Student: The target is a HutD family protein from Acinetobacter rudis: MIQILTSANYKTMPWKNGLGSTIELARDAGQDMQQFLWRISMADVSTNGPFSIFPDRQRLLSILEGEGLRLNFVQRGLQQTVKGLDVCAFSGEDVIESVLLDGPVRDFNLIYSAAHFSAQMKKFNGDLTAIELNSGAEIILIYNHAQPITLELDQQYYPLNSGESLKVEKNSDIQLIKFLKNTPFTGVIIELYAR

The starting design is a 91-residue minibinder: DDEEYEEALEKFKKKMLELLEEFKDYDFSDFGLSGIDPEEFLENLDRETFFEHPTIFQELYLALRKAYKKKHGKNPDPELDEFLAFLMDGI

Computed backbone of the complex, before any changes:
């Protein structure tokens, strides 16, 4: 199944502490807050603060807008900066204090069950011609952050405005997604593989 | 709403104290909780202290969760994960 996701599909959830919000783009069919197998979201972050924990989960994080974050891994005594095209991978059981590097940030998150999936996230800022789909990908999500683009797959065209996503659910016949006319792409691509 | 939040907080607190009682002899120093009395910290739990010290409660829960799993071969009551997620939003 191939679906364009827009703001009409997304769910915006202000945080109860009033310090930010989460925009959920997509998730598996589960309904529980902590029992999902995978969830793709953005967060608008205007102040320093802790991350939520997600036991038995792995996380991938990148930055869409702003100068980035410094993640302080409390239990490990480590710091890691996330900015530009960086993708940070860590455990949902890591306890993290986050510090804004310079001003507000919008970030992009994948949280998933490593018992059920393996995952890849890659942030792009530049020209792309095509993406080859790996055999066995169950979910592919392409989030378009900046200028409108048009994707071609399965002899069909999918225009994506700023902030829209293409979600491709398991289809063994689709091997290539083309970006029309070497148009600059700023966004994130996620691939989830069933285990 | 405020009533739903306070109910969830009290349920979280009660379940955490029950877990702590089972593991009262557990050494929490390996989890960065040195100098903290877990029982006192949980007994003083309210909405204000939870928002002021969220990482301490996260560390304590994760430590108890790991201890429970090591002893029983399974995760504790899944409601604890759901209560903590409900009580604490974030990145």

How does it sit?

Tutor: Every structure and effect on binding here is a computational prediction, not a measurement. The binder's fourth helix lies across target P50, I53 and V95, with its R65 pairing with target D56 and E93. The fifth helix meets target M33, Q34 and I53. The tail, residues 88 to 91, runs between target K16 and S52 and ends against W15 and F51.

Student: What does Q58M with D89E do to binding?

Tutor: Nothing notable is predicted, so the starting design remains the parent, the one we build on. M58 gives up glutamine's hydrogen bond to the target F51 backbone but still touches I53 and V95, and adds P50. E89 preserves the salt bridge to target K16.

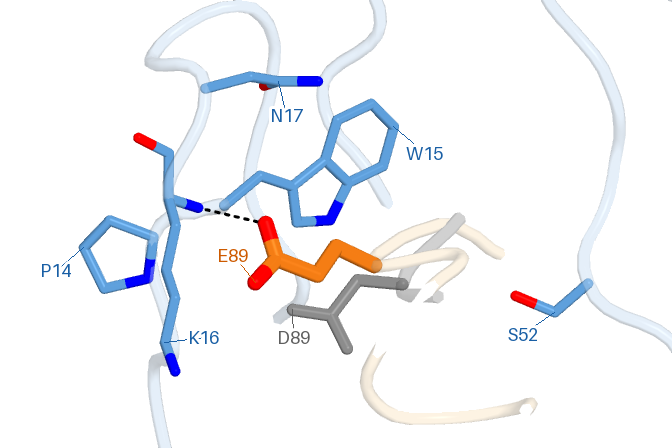
D89E near target W15, K16 and N17, with the old side chain gray, the new one orange and target residues blue. Throughout, dashed lines are the polar contacts of just the one model drawn; the text goes by what most predictions agree on, which may be fewer bonds.

Student: After Y5F and I91V, does binding go down?

Tutor: No, it is predicted to stay level. F5 rests on target K16 as tyrosine does. The smaller V91 trades target V45 for A43 and retains its backbone bonds to S52 and R59, which need no particular side chain. The parent stays.

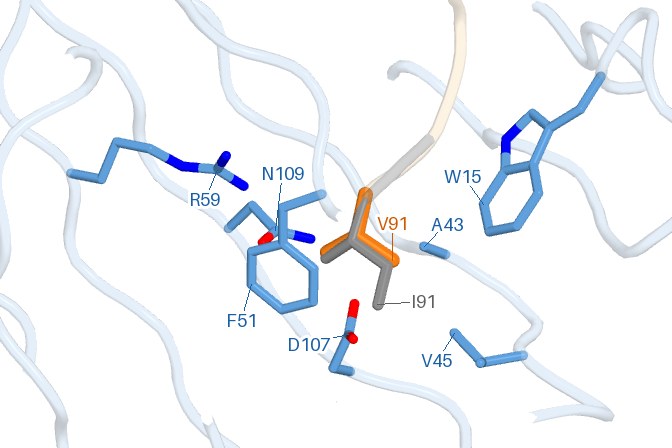
I91V among target W15, A43, V45 and F51.

Student: How do P54Q and Q58R affect recognition of the target?

Tutor: Predicted recognition suffers, and both are dropped. Q54 still touches target P50, and R58 keeps glutamine's contacts, while binder D89 loses its salt bridge to target K16. Losing a rigid proline or putting a charge beside hydrophobic residues might cost something, but the contacts don't settle it.

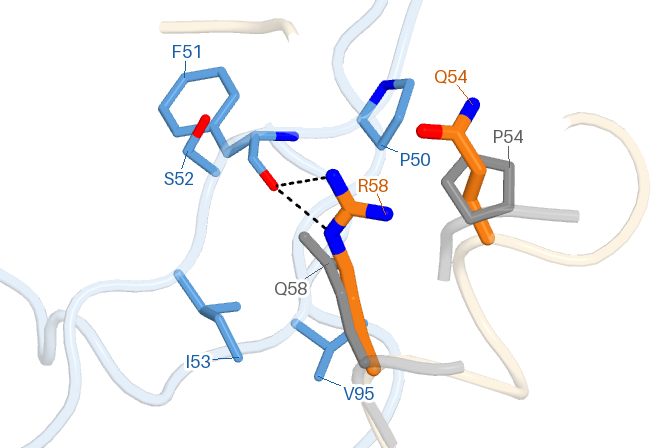
P54Q and Q58R beside target P50, F51, I53 and V95.

Student: Is D89E alone worth synthesizing for tighter binding?

Tutor: Probably not; modelled binding looks unchanged. The longer side chain reaches target M33 and still bonds to the K16 backbone, though the salt bridge is absent this time. That charge pair seems dispensable. We keep the parent.

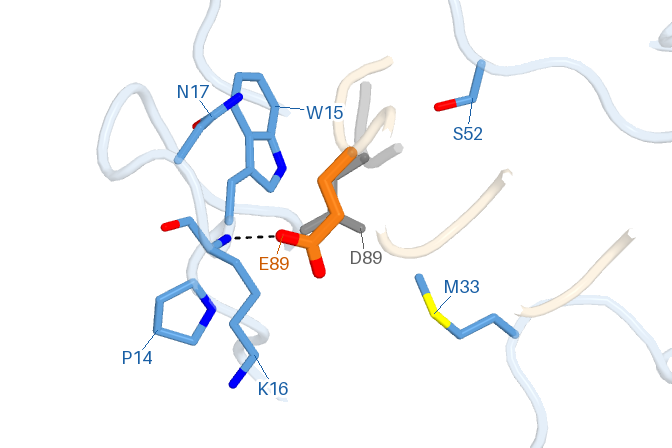
D89E with target W15, K16 and M33.

Student: What is the net effect of R65P?

Tutor: A large predicted loss, so it is discarded. Arginine lies against target P55 and pairs with the acidic D56 and E93; proline makes no lasting contact. Binder N75 also loses its bond to target D56. Proline lacks the backbone hydrogen a helix needs, so distortion may compound the lost charge.

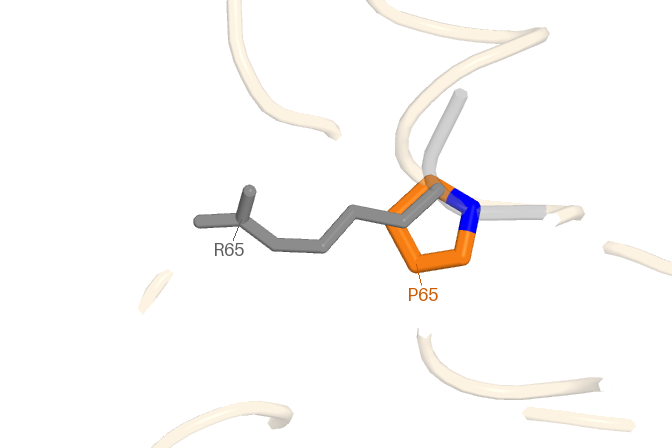
R65P, with the old binder overlaid on the new pose and no target residue near enough to draw.

Student: What happens to binding with E82D and F86Y?

Tutor: It is expected to hold steady, leaving the parent in place. The shorter D82 loses backbone bonds to target M33 and Q34, but also escapes the like charge of D32, so the effects may cancel. Y86 meets target K16 just as phenylalanine does.

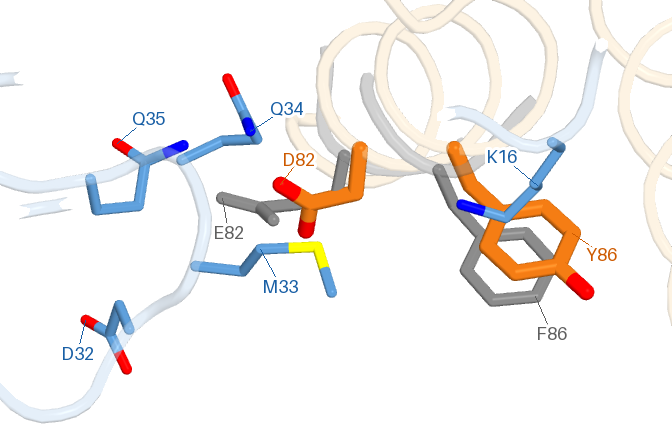
E82D and F86Y near target K16, D32, M33 and Q34.

Student: Does binding fall after D81Y?

Tutor: No, it is predicted to rise. Aspartate touches only target Q34. Tyrosine keeps that contact, extends over I53 and P55, and hydrogen bonds to the I53 backbone. A ring with a polar tip plausibly suits this hydrophobic patch with an available backbone partner. Binder Y61 now meets target I53 too, although E82 loses its backbone partners and the tail shifts. This mutant becomes the parent.

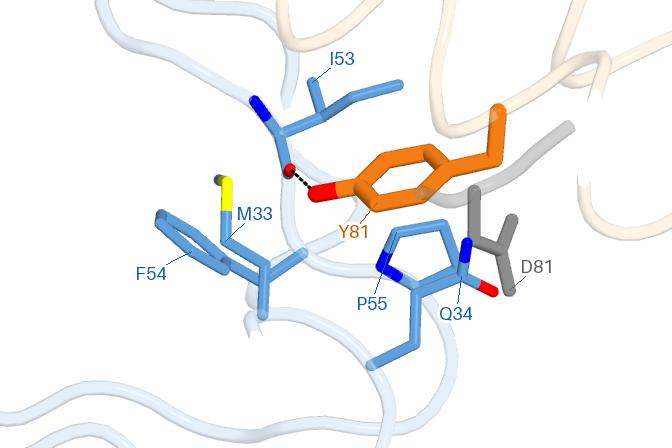
D81Y beside target Q34, I53 and P55.

Student: How is recognition affected by G90D with I91N?

Tutor: It looks essentially the same in the prediction. In this parent, G90 only grazes the target and I91 bonds to target N17 through its backbone. D90 finds target T22 and pairs with R39, while N91 settles against W15 and F51 and bonds to D107. The contacts don't explain why these additions bring no gain. Neither is kept.

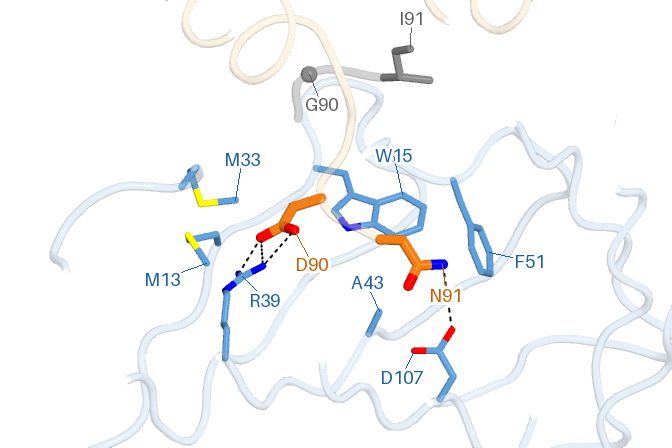
G90D and I91N near target W15, R39, F51 and D107, with the old binder overlaid on the new pose.

Student: Would D89G with G90D be worth making?

Tutor: Probably not, since computed binding is similar. G89 leaves target K16 for a backbone bond to S52, and D90 again reaches T22 and R39. The tail seems able to swap partners without benefit, so the parent stands.

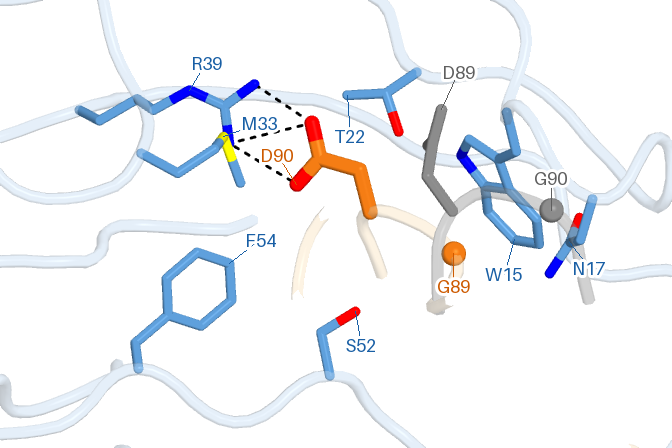
D89G and G90D near target T22, R39 and S52, with the old binder overlaid on the new pose.

Student: What is the net result of E59L and I91N?

Tutor: A predicted gain, and both pass into the new parent. L59 touches target Q75 and V95 as glutamate does, but a nonpolar side chain may suit the valine better. N91 leaves target N17 to lie against W15 and F51, with backbone bonds to S52 and R59 and further hydrogen bonds to D107 and N109. Its amide plausibly fits those polar partners. Still, I91N gives no gain alongside G90D, and neither change here is tested alone, so I can't divide the credit.

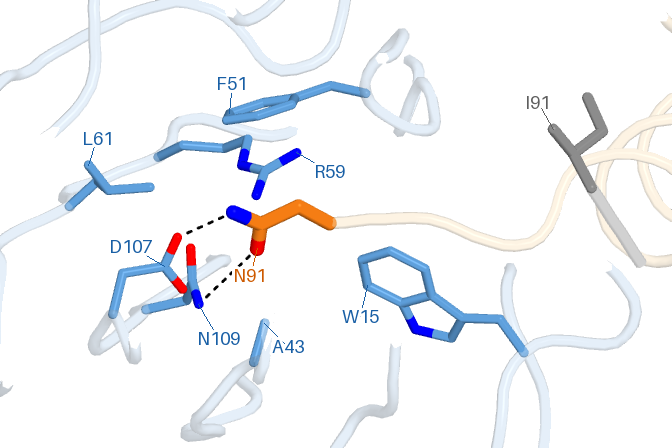
I91N among target W15, F51, R59, D107 and N109, with the old binder overlaid on the new pose.

Student: What does D89G alone do to binding?

Tutor: Predicted binding holds steady, and the parent is retained. Glycine gives up target W15 and K16, salt bridge included, and bonds to S52 through its backbone. Again, the acidic side chain appears optional.

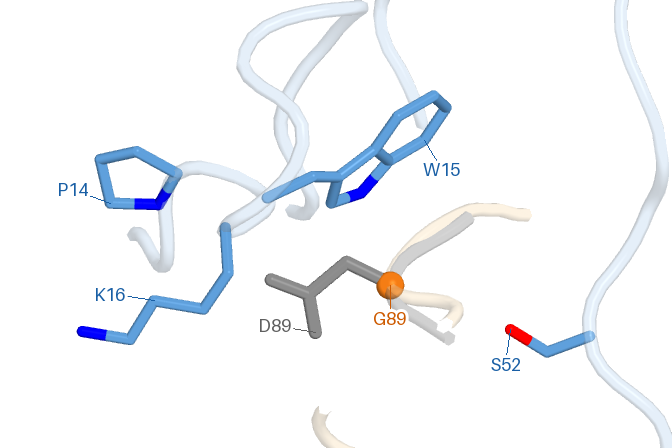
D89G near target W15, K16 and S52.

Student: Do F86Y and G90K lower binding?

Tutor: No, it stays level in the model. Y86 still leans on target K16 but loses its backbone bond there. K90 adds contact with target W15 and keeps the backbone bond to S52. There seems to be room for a side chain at 90, but neither change is adopted.

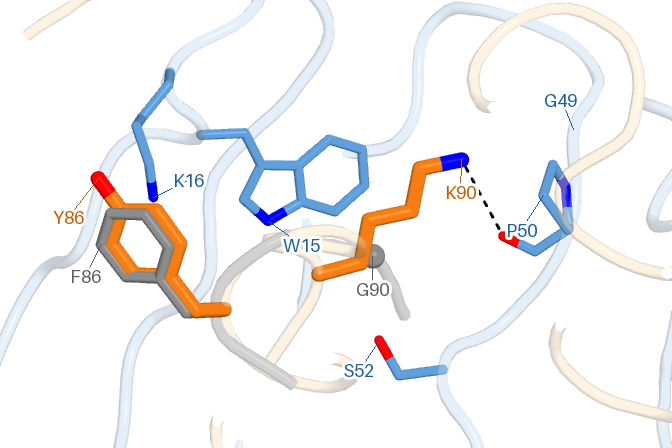
F86Y and G90K beside target W15, K16 and S52.

Student: How does Q58F affect recognition?

Tutor: It is predicted to be much the same. The ring covers target I53 and V95 but cannot make glutamine's bond to the F51 backbone. Hydrophobic contact may make up the difference. Q58 stays.

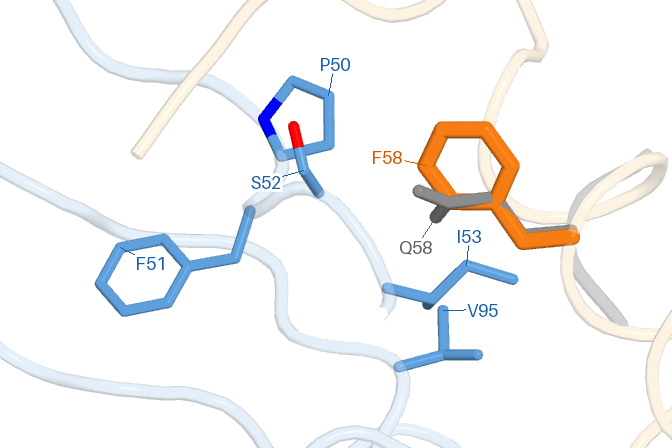
Q58F next to target F51, I53 and V95.

Student: Is Q58M with Y61I worth synthesizing?

Tutor: No, it is predicted to bind far worse, and we drop it. M58 loses the bond to target F51, and I61 scarcely reaches I53, where tyrosine makes solid contact. Binder Y81 and T55 also lose their bonds to target I53 and E97. Since Q58M is tolerated alongside D89E, I suspect the missing ring at 61, though that change isn't isolated.

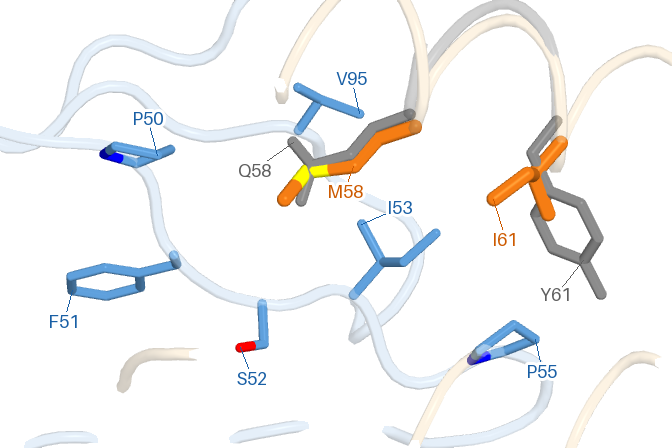
Q58M and Y61I around target F51, I53 and V95.

Student: What is the net effect of Q58Y and D89Q?

Tutor: None is predicted, so the parent carries on. Y58, like phenylalanine, keeps target I53 and V95 without the F51 bond. The neutral Q89 loses the salt bridge but bonds to the backbones of target K16 and N17, perhaps an even exchange.

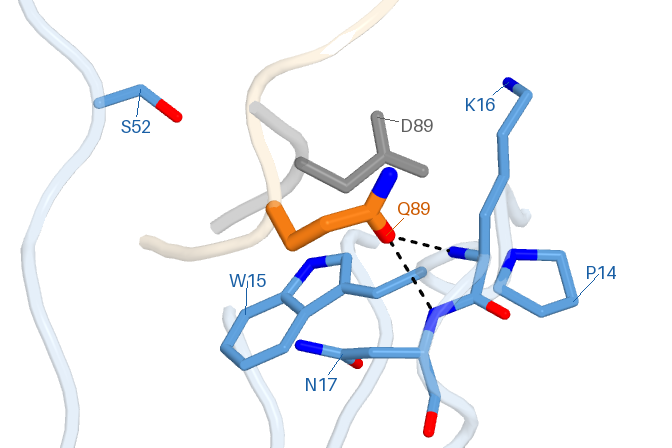
D89Q with target W15, K16 and N17.

Student: What does K69Q do?

Tutor: Nothing notable to computed binding. Neither lysine nor glutamine holds a contact with the target, which probably explains it. K69 stays.

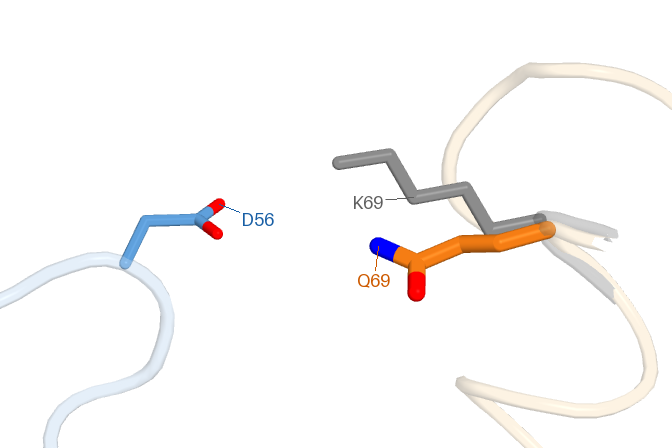
K69Q and target D56.

Student: Does binding drop after N91Q?

Tutor: No, it is expected to remain level. The longer amide still bonds to target D107 and N109, and its backbone to R59. It trades target W15 for A43 and loses the S52 backbone pairing. Either amide seems to serve, and the parent keeps asparagine.

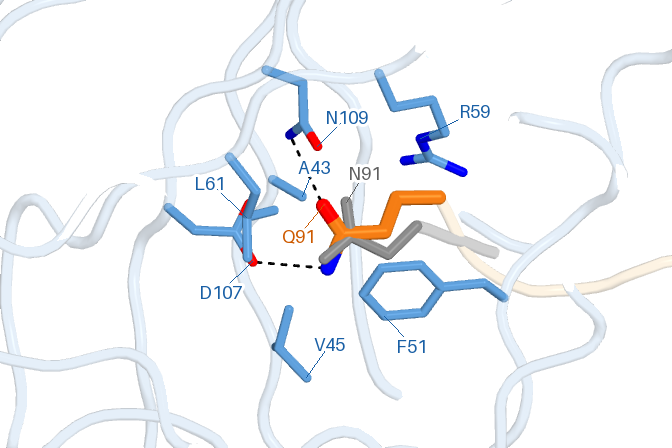
N91Q among target A43, F51, R59, D107 and N109.

Student: And how does G90N affect recognition?

Tutor: Predicted recognition is essentially unchanged, so glycine stays. Asparagine keeps the backbone bond to target S52, touches W15, and bonds to N17 and the P50 backbone. Such bonds may merely replace ones to water.

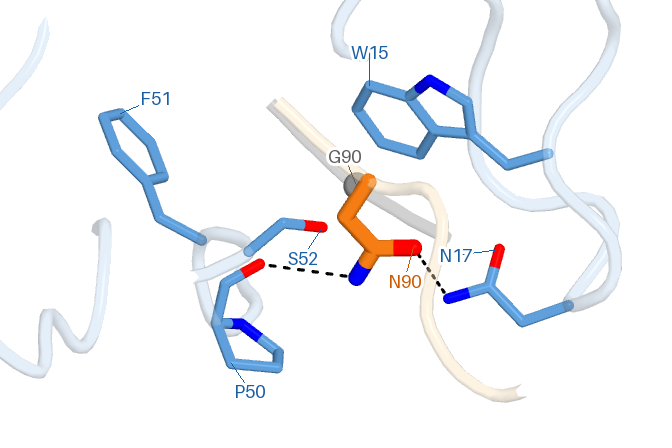
G90N near target W15, N17, P50 and S52.

Student: Which design comes out best overall?

Tutor: The one carrying E59L, D81Y and I91N, predicted to bind far better than the start, with a confidently modelled interface: DDEEYEEALEKFKKKMLELLEEFKDYDFSDFGLSGIDPEEFLENLDRETFFEHPTIFQLLYLALRKAYKKKHGKNPDPELYEFLAFLMDGN

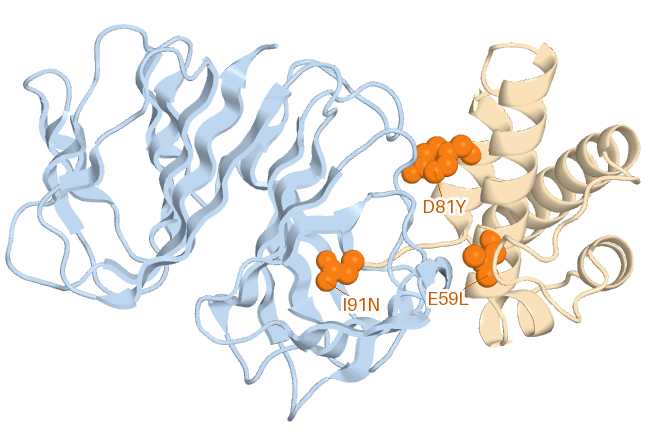
The final complex, with the target pale blue, the binder pale orange and side chains that differ from the start as orange spheres.

Student: So what does this target want from a binder?

Tutor: The predictions favor covering the patch around target I53 and P55. Tyrosine at binder 81, offering both a ring and a hydrogen bond, has the clearest support, with Y61, L62 and L84 also gathered on target I53. They favor keeping R65 opposite target D56. Leucine at 59, against target V95, and an amide at 91, reaching target D107 and N109, are favored as a pair.

The tail holds target S52 through its backbone, and binder positions 89 and 90 accept varied side chains without predicted gain. Position 58 tolerates glutamine, methionine or an aromatic ring against target I53 and V95. The predictions argue against P54Q combined with Q58R, and most strongly against proline at 65 and against replacing the ring at 61 with isoleucine, at least alongside Q58M.